User: The surface this antibody Fv covers is a set of strands and neighbouring loops on a C-type lysozyme inhibitor domain-containing protein from Rhizobiaceae.

Target: MIRRLRVIAGLVAFAAPAMPAMAEDVPTAVYKCDGGSTFTVRFENDTAYVSFPDGKTYDLPVAISGDGFRYEADGVELRGRGEDATLTVPGTAPLVCRAEDAD

Starting Fv: VH: EVQLVQSGAEVKKPGESLKISCKGSGYDFTEHWIGWVRQMPGKGLEWMGDIFPKDSDTYYSEKFKVQVTISADKSISTAYLQWSSLKASDTAMYYCARDGDKPYVPLVYWGQGTLVTVSS VL: DIVMTQTPLSLSVTPGQPASISCRSSQSLLAPLGKNALHWYLQKPGQSPQLLIYEASKRFEGVPDRFSGSGSGTDFTLKISRVEAEDVGVYYCMQTASDVHTFGQGTKVEIK

Modelled complex:
């Protein structure tokens, strides 16, 4: 299960009442992967928006998953359940990842 | 038409091995989770685990993870539930079930069940 | 594993009267996008289980509108507005919020 996260990167302490309510309503997860990779996923409008720190992104429409979540386009797949996720990109080894707890 | 057809009833003795099957048809077998559910005589449903046949990604209930093996052979569209050494307490009906045709719709299509009886 | 607790475990209902079954989870079942990963099944005598309600409140295809689900987080309810003879069986809630899914103990519904 992906926890709902409030994205509070550097904005919260002094302007908490001014935080956009929309940011608190959009499910977002940060994944830490074996091998040290990390990425962020925003789940909006039946799409997983995957973002890497180097600027690489994938926009993955929802696919069939009765058991957790699955998002896929053009051979790129984000599939997970609970706090676990695997990101598969054609031509690369799958990234095996776990969501960070929200702070 | 989506169908899950399970192997026939089994009568076994404690200590014997067993592998029961669930053959899926009428859909792309590799794109859906297949779960296994136990129902002991007169008792409720217990989720045992499931498998995604495309890559054999598998989850087990804590209660069952050392008791059974879930596997699939995608070349023949068949999922399996296997014991290496049966116990009398394994006597139960075992169902397989596939997830739905829409996201987040679990366990929609059910097999007919396989009755396993383990007695001395 | 998430523990699912149903109440009552048995229910005797006069035909045409309403019935209500409660399901409580040991952890929140709220999944991504605000979805409650809680589902309701019916097992009629001698049959395989069948899905009635998914995501706490959505009726599955072909399920009569006398069945409704509600609740969020840890407390969920299945209601039958007018129980019919064909509604006899055992009702189960099931969660898919965690890696490992779990059923409730079941609620046997009988006609008296």
């Amino acid at each position: 299960m992906i926890r709902r996260l409030r994205v509070i990167a550097g904005l919260v302490a002094f302007a908490a009442p001014a935080m956009p309510a929309m940011a608190e309503d959009v499910p977002t997860a940060v994944y830490k992967c074996d091998g040290g990779s990390t990425f962020t996923v925003r789940f909006e409008n039946d799409t997983a928006y995957v973002s890497f720190p180097d600027g690489k992104t994938y926009d993955l429409p929802v696919a069939i998953s009765g058991d957790g979540f699955r998002y896929e386009a053009d051979g790129v797949e984000l599939r997970g359940r609970g706090e676990d996720a695997t990101l598969t990109v054609p031509g690369t080894a799958p990234l095996v990842c776990r969501a960070e707890d929200a702070d | 038409e989506v169908q899950l057809v399970q192997s026939g009833a089994e009568v076994k003795k404690p200590g014997e091995s067993l592998k029961i099957s669930c053959k899926g048809s009428g859909y792309d077998f590799t794109e859906h989770w297949i779960g296994w559910v136990r129902q002991m005589p007169g008792k409720g449903l217990e989720w045992m685990g499931d498998i995604f046949p495309k890559d054999s990604d598998t989850y087990y209930s804590e209660k069952f993870k050392v008791q059974v093996t879930i596997s699939a052979d995608k070349s023949i569209s068949t999922a399996y539930l296997q014991w290496s050494s049966l116990k009398a307490s394994d006597t139960a009906m075992y169902y397989c079930a596939r997830d739905g045709d829409k996201p987040y719709v679990p366990l929609v299509y059910w097999g007919q069940g396989t009755l396993v009886t383990v007695s001395s | 594993d998430i523990v699912m607790t149903q109440t009552p475990l048995s229910l005797s209902v006069t035909p045409g009267q309403p019935a209500s079954i409660s399901c409580r989870s040991s952890q929140s079942l709220l999944a991504p996008l605000g979805k409650n990963a809680l589902h309701w099944y019916l097992q009629k005598p001698g049959q395989s289980p069948q899905l009635l309600i998914y995501e706490a409140s959505k009726r599955f295809e072909g399920v009569p509108d006398r069945f409704s689900g509600s609740g969020s987080g840890t407390d969920f309810t299945l209601k039958i507005s007018r129980v019919e003879a064909e509604d006899v069986g055992v009702y189960y809630c099931m969660q898919t919020a965690s890696d490992v899914h779990t059923f409730g103990q079941g609620t046997k519904v009988e006609i008296k």

How do they meet?

Expert: With each chain numbered sequentially, heavy-chain CDR3 lies along the target's Ser65–Asp67 loop, heavy-chain CDR2 aspartates pair with target Arg79 and Arg81, and light-chain CDR1 rests on target Phe43. All structures and outcomes here are computed, so they are plausible estimates rather than measurements.

User: Would heavy-chain Tyr104Arg and Val105Pro with light-chain Leu33Gly make binding worse or better?

Expert: Far worse, by prediction. Heavy-chain Tyr104 loses the ring that meets target Phe69 and Tyr71, and light-chain Leu33 the side chain covering target Phe43. The variant cannot be placed reliably, so its contacts are unknown. The start remains the running best.

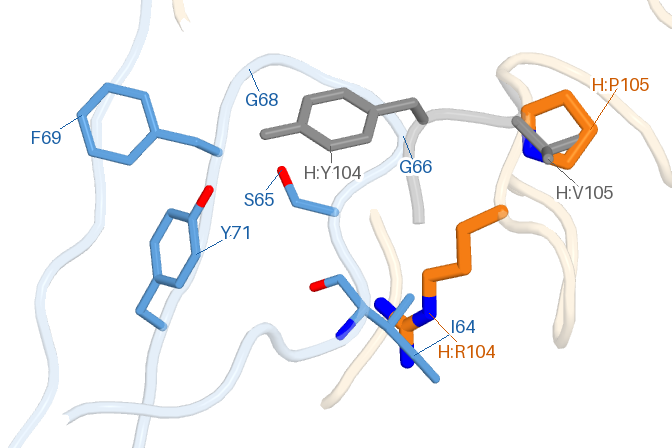
Heavy-chain Tyr104Arg and Val105Pro overlaid on the earlier pose, with old side chains gray, new ones orange, and target residues, including Gly66, Phe69 and Tyr71, blue. Here and below, any dashes link polar atoms that lie close in one sampled model; a bond that most other predictions lack is treated as absent in the text.

User: Is binding gained or reduced with heavy-chain Asp50Glu, Pro103Ile and Tyr104Phe?

Expert: Greatly reduced in the model. The original residues contact target Arg81, Val62 and Tyr71, respectively. Phenylalanine lacks the hydroxyl for hydrogen bonding to Tyr71, but with three mutations and no dependable pose, the cause stays open.

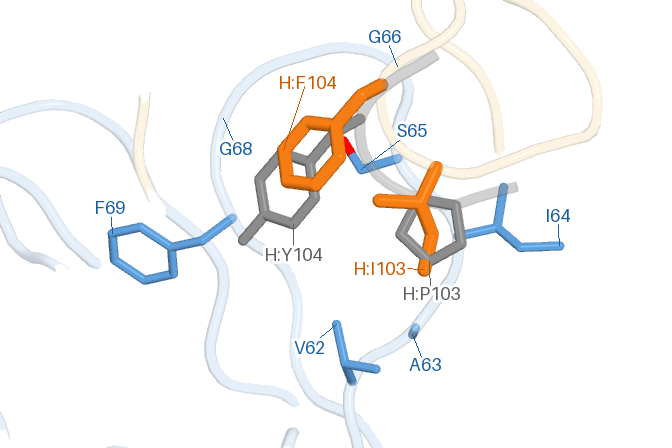
Heavy-chain Pro103Ile and Tyr104Phe with target Val62, Ser65 and Phe69.

User: Is binding diminished with heavy-chain Asp101Tyr and light-chain Ser28Ile?

Expert: Yes, predicted binding falls sharply. The aspartate only grazes target Ile64, the serine has no lasting contact, and the variant's placement is uncertain, so contacts don't explain this.

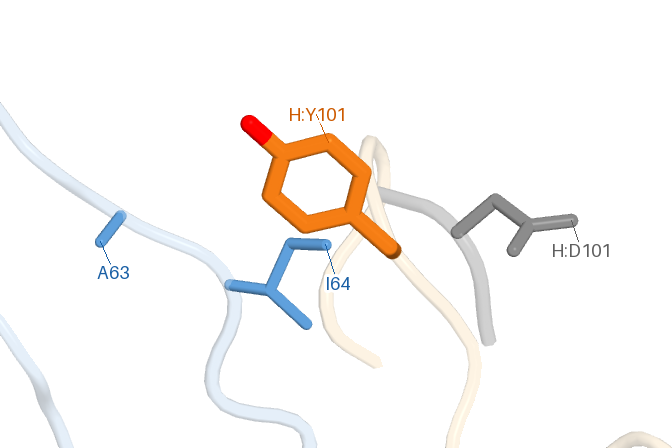
Heavy-chain Asp101Tyr overlaid on the earlier pose, beside target Ala63 and Ile64.

User: Will the target be bound less tightly after heavy-chain Asp50Asn and Tyr104Arg with light-chain Thr96Arg?

Expert: Yes, far less tightly, the model suggests. No trustworthy pose emerges. Asparagine cannot keep the salt bridge to target Arg81, and two added arginines may suit this arginine-bearing surface poorly.

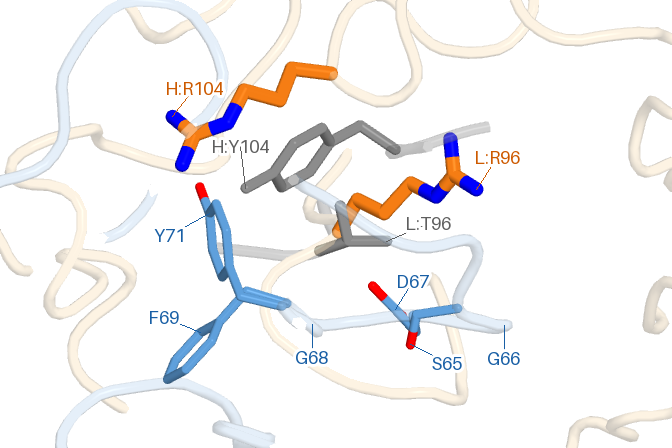
Heavy-chain Tyr104Arg and light-chain Thr96Arg with target Gly66, Asp67 and Phe69.

User: Do heavy-chain Asp55Gln and Asp101Tyr do anything to binding at all?

Expert: Yes, they are predicted to weaken it greatly. Glutamine removes a charge paired with target Arg79, and the new pose is unresolved. Heavy-chain Asp101Tyr now features in two large losses, though never alone.

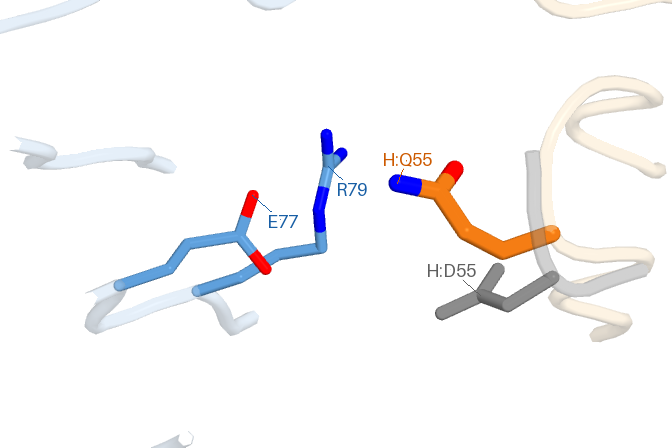
Heavy-chain Asp55Gln with target Glu77 and Arg79.

User: How would heavy-chain Val105Leu and light-chain Pro32Ile change engagement?

Expert: They greatly strengthen predicted engagement, giving a new running best. Where the proline skims target Pro27, isoleucine packs against target Phe43, plausibly burying more hydrophobic surface. The leucine, like the valine, only brushes the target loop. Heavy-chain packing shifts toward target Ile64 and Asp67 and away from Val62, Phe69 and Arg81. This step isolates neither mutation.

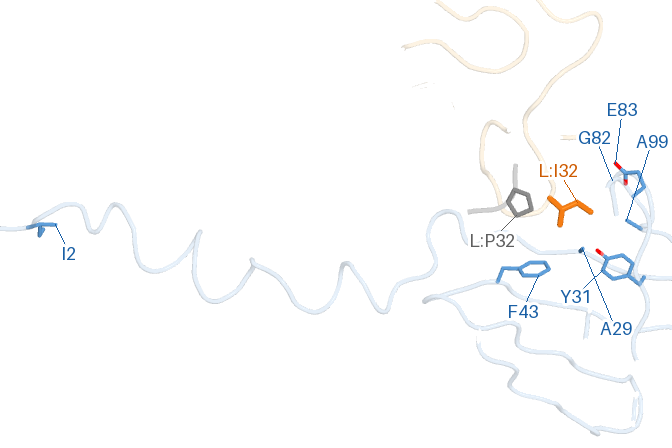
Light-chain Pro32Ile with target Ala29, Tyr31 and Phe43.

User: On that background, would heavy-chain Asp99Thr and Leu105Tyr be worse or better?

Expert: Worse, by prediction. Threonine packs against target Gly66 but loses the aspartate's hydrogen bond to its backbone. The tyrosine gains its own backbone bond to Gly66, apparently without compensating, while packing on target Arg70 and Asp67 is reduced.

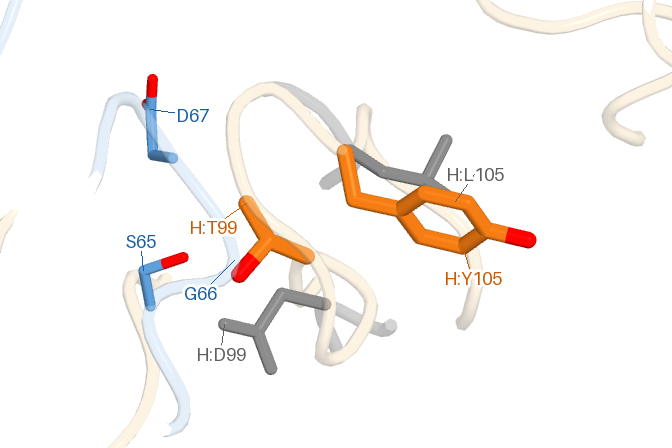
Heavy-chain Asp99Thr and Leu105Tyr with target Ser65, Gly66 and Asp67.

User: Is binding gained or reduced with heavy-chain Trp33Tyr and Pro106Arg plus light-chain Ser98Tyr?

Expert: Modelled binding is much reduced. Both heavy-chain replacements add polar bonds to target Asp67, but the arginine sits near target Arg81, and light-chain His101 loses its hold on Asp67. Repulsion and competition may outweigh the new salt bridge. The light-chain tyrosine stays peripheral.

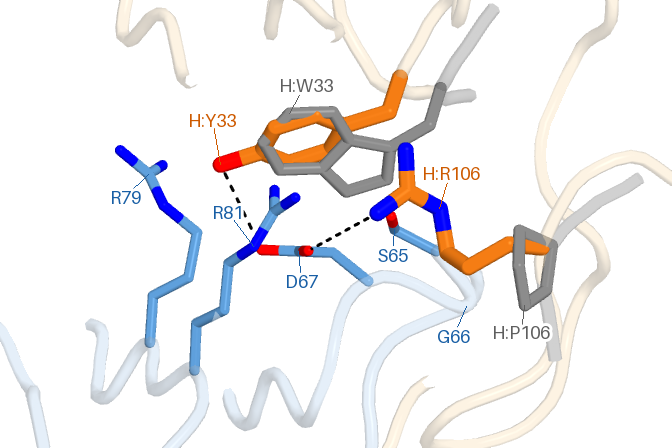
Heavy-chain Trp33Tyr and Pro106Arg with target Asp67, Arg79 and Arg81.

User: Is binding diminished with heavy-chain Leu105Thr and light-chain Ile32Arg?

Expert: Yes, it is predicted to drop. Threonine gains a backbone bond to target Gly66, while arginine trades packing on target Phe43 for a salt bridge with target Glu83. The hydrophobic contact seems the more valuable.

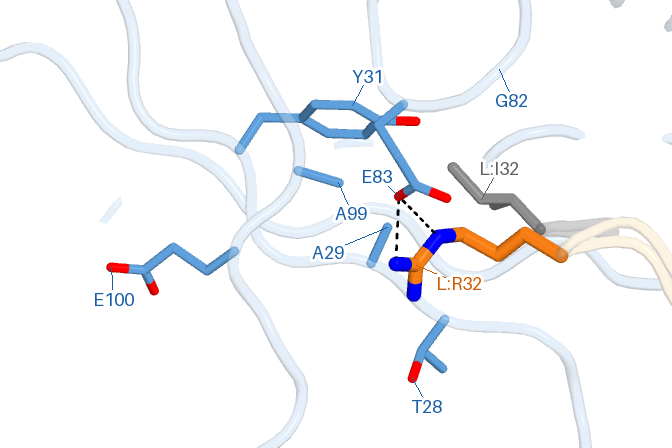
Light-chain Ile32Arg with target Ala29, Tyr31 and Glu83.

User: Will the target be held less tightly after heavy-chain Gly100Asp and Asp101Ile?

Expert: Yes, far less tightly in the prediction. In the running best, the glycine bonds backbone to backbone with target Gly66 and the aspartate lies against target Ile64. Replacing glycine might crowd that approach, but there is no reliable pose to check.

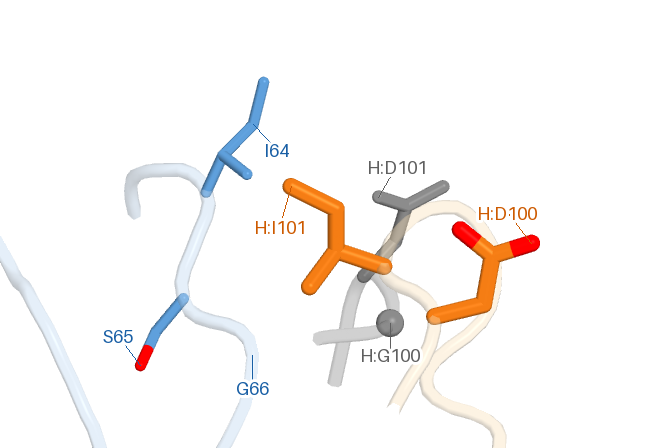
Heavy-chain Gly100Asp and Asp101Ile with target Ile64, Ser65 and Gly66.

User: Do heavy-chain Pro106Ala and light-chain Asp99Thr affect binding at all?

Expert: Yes, they strengthen predicted binding, and both carry forward. Threonine keeps the backbone bond to target Arg81 and packs against target Gly82 and Asp84, probably relieving repulsion between the two aspartates. Alanine preserves the proline's contact with target Asp67, and heavy-chain Tyr104 regains target Phe69.

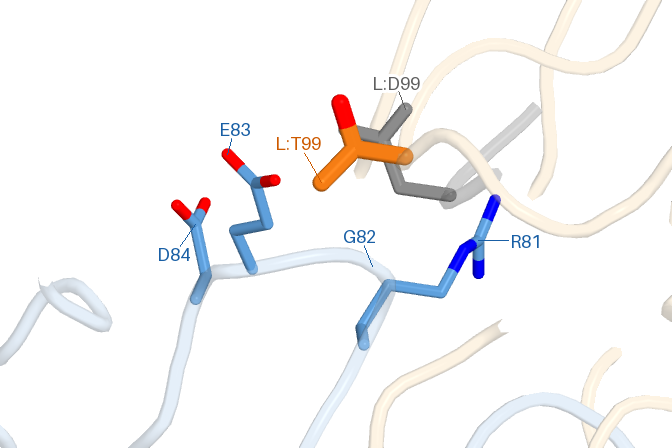
Light-chain Asp99Thr with target Arg81, Gly82, Glu83 and Asp84.

User: How would heavy-chain Lys102Asn and Pro103Leu change engagement?

Expert: They are expected to weaken it greatly. Both original residues lightly touch the target loop. Asparagine adds hydrogen bonds to the backbone of target Ala63 and Ser65, but leucine finds no stable partner and heavy-chain Phe52 leaves target Arg79. Losing proline's rigidity may unsettle the binder's loop.

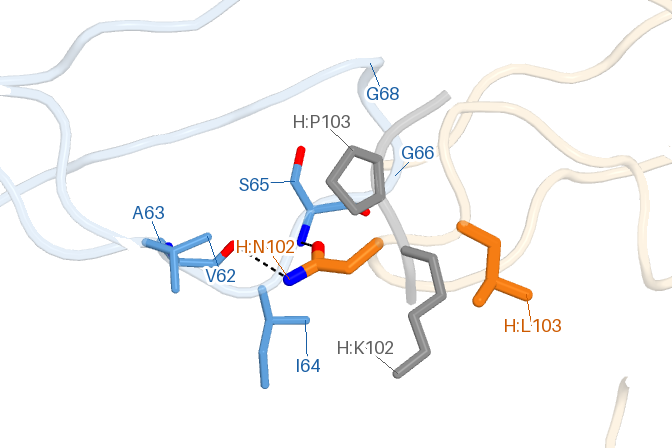
Heavy-chain Lys102Asn and Pro103Leu with target Ala63, Ile64 and Ser65.

User: Would heavy-chain Asp55Tyr and Gly100Ser make binding worse or better?

Expert: Neither; predicted binding is about the same, so the running best stays. The salt bridge to target Arg79 disappears, and serine skims target Ser65 and Gly66 as glycine does. Either that bridge matters little, or a new hydrogen bond from light-chain Ser98 to target Glu83 offsets it.

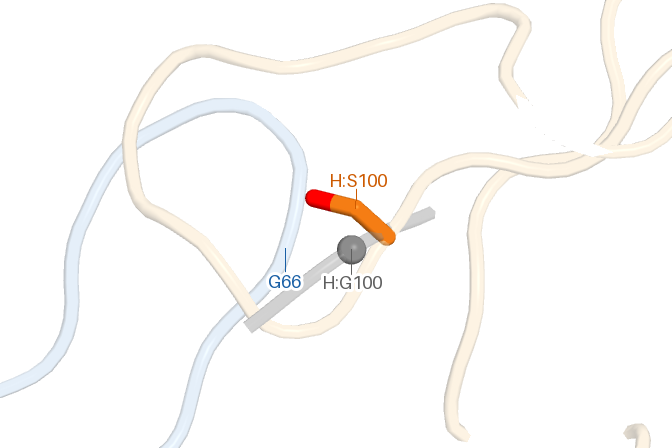
Heavy-chain Gly100Ser beside target Gly66.

User: Is binding gained or reduced with heavy-chain Lys102Arg and Leu105Val plus light-chain Ser98Lys?

Expert: Gained, by prediction, making this the running best. Arginine turns a glancing contact into a backbone bond with target Ser65. The restored valine and new lysine touch only lightly, though the lysine's charge may suit nearby target Glu83. Light-chain Thr99 also gains hydrogen bonds to target Arg81, Glu83 and Asp84. No single mutation can take the credit.

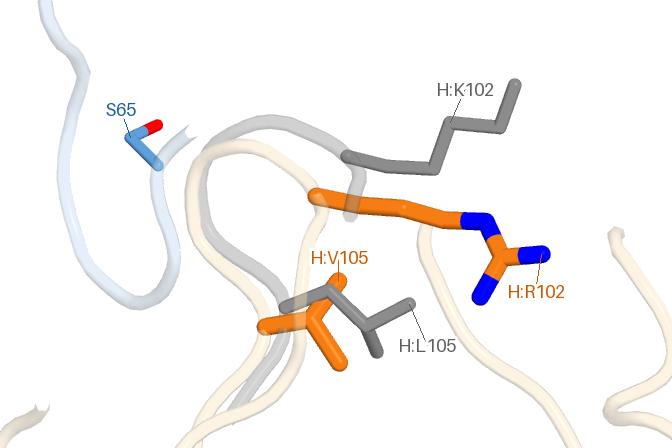
Heavy-chain Lys102Arg and Leu105Val with target Ser65.

User: Is binding diminished with heavy-chain Tyr59Glu and Asp99Asn plus light-chain Gly34Asp?

Expert: Yes, severely in the model. Glutamate gives up the tyrosine's packing on target Arg81, despite its complementary charge, and asparagine loses the hydrogen bond to target Asp67's backbone. The light-chain aspartate's closer contact with target Pro27 apparently cannot repay those losses.

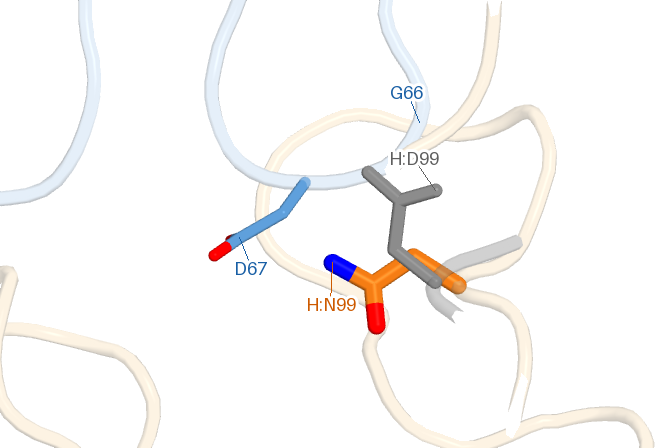
Heavy-chain Asp99Asn with target Gly66 and Asp67.

User: Will the target be bound less tightly after heavy-chain Asp101Arg and Tyr104Ser with light-chain Leu33Thr?

Expert: Yes, less tightly, as computed. Serine keeps the backbone bonds to target Gly66 and Gly68 but loses the ring's packing on Gly68 and Phe69, a likely cost. Arginine settles against target Ile64, and threonine retains the leucine's aromatic partners.

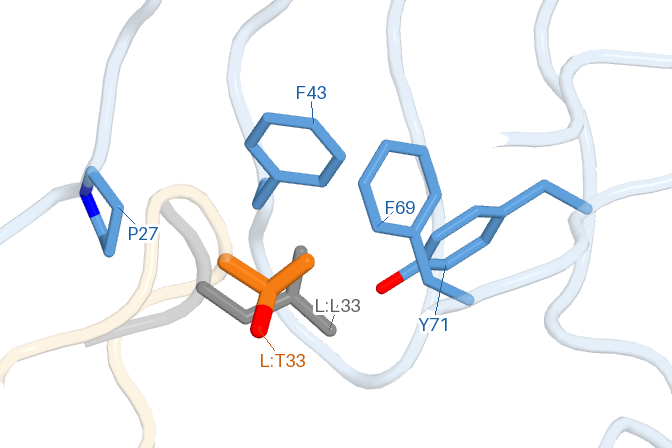
Light-chain Leu33Thr with target Phe43, Phe69 and Tyr71.

User: Do light-chain Ile32Pro and Leu33Asn do anything to binding?

Expert: Yes, they weaken predicted binding sharply. Both still reach target Phe43, but neither packs against target Phe69 any longer, and asparagine also loses target Tyr71. This aromatic patch appears to need fuller hydrophobic cover.

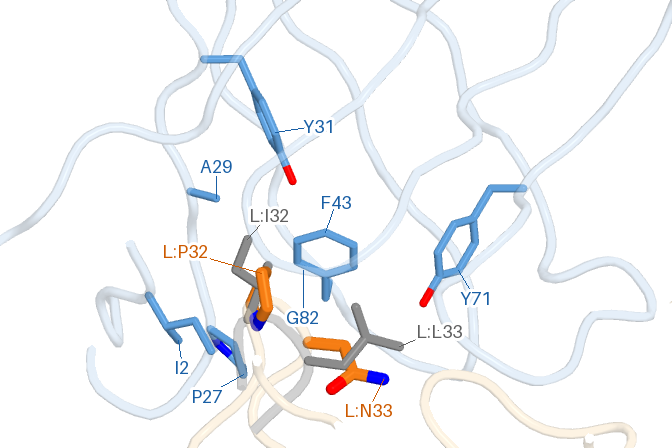
Light-chain Ile32Pro and Leu33Asn with target Ile2, Phe43 and Tyr71.

User: How would heavy-chain Ala106Lys and light-chain His101Lys change engagement?

Expert: They greatly weaken modelled engagement. Each lysine forms a salt bridge with target Asp67 but also approaches target Arg81, whereas the histidine hydrogen-bonds to both. As in the step with heavy-chain Pro106Arg, repulsion is a plausible cause.

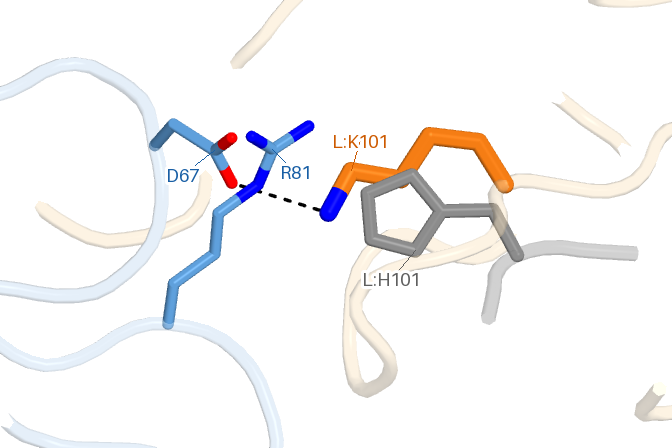
Light-chain His101Lys with target Asp67 and Arg81.

User: Which design comes out best overall?

Expert: The one carrying heavy-chain Lys102Arg and Pro106Ala with light-chain Pro32Ile, Ser98Lys and Asp99Thr. It is predicted to bind far better than the start, with a confidently modelled interface.

Its sequence: VH: EVQLVQSGAEVKKPGESLKISCKGSGYDFTEHWIGWVRQMPGKGLEWMGDIFPKDSDTYYSEKFKVQVTISADKSISTAYLQWSSLKASDTAMYYCARDGDRPYVALVYWGQGTLVTVSS VL: DIVMTQTPLSLSVTPGQPASISCRSSQSLLAILGKNALHWYLQKPGQSPQLLIYEASKRFEGVPDRFSGSGSGTDFTLKISRVEAEDVGVYYCMQTAKTVHTFGQGTKVEIK

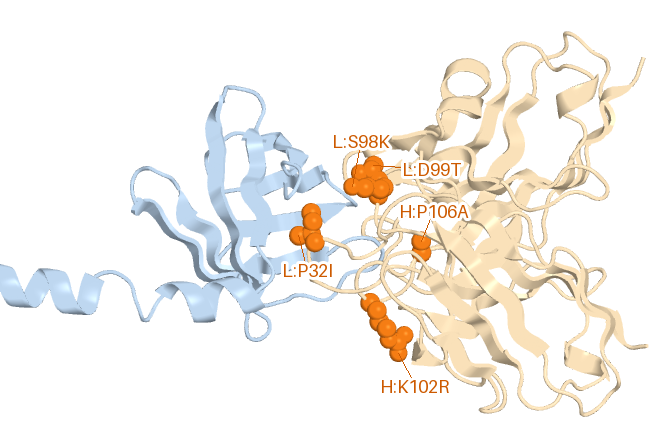
The whole final complex, with the target pale blue, the binder pale orange and side chains that differ from the start as orange spheres.

User: What does this target want from a binder?

Expert: Every step combines mutations, so individual preferences are inferred. The predictions favor hydrophobic cover for target Phe43, Phe69 and Tyr71, supplied by aliphatic light-chain Ile32 and Leu33 and aromatic heavy-chain Tyr104. Along the target's Ser65–Gly68 loop, they favor backbone pairing from heavy-chain Arg102 and Tyr104, with heavy-chain Asp99 as a hydrogen-bond acceptor and heavy-chain Pro103 retained.

Around target Asp67 and Arg81, they favor aromatic heavy-chain Trp33 and Tyr59, acidic heavy-chain Asp50, small heavy-chain Ala106 and hydrogen-bonding light-chain His101. Beside target Glu83 and Asp84, they prefer neutral, polar light-chain Thr99 to an acid.

They disfavor stripping cover from the aromatic patch and, more tentatively, bulky hydrophobic replacements for heavy-chain Asp101. They also disfavor reaching for target Asp67 with lysine or arginine, which brings positive charge next to target Arg81.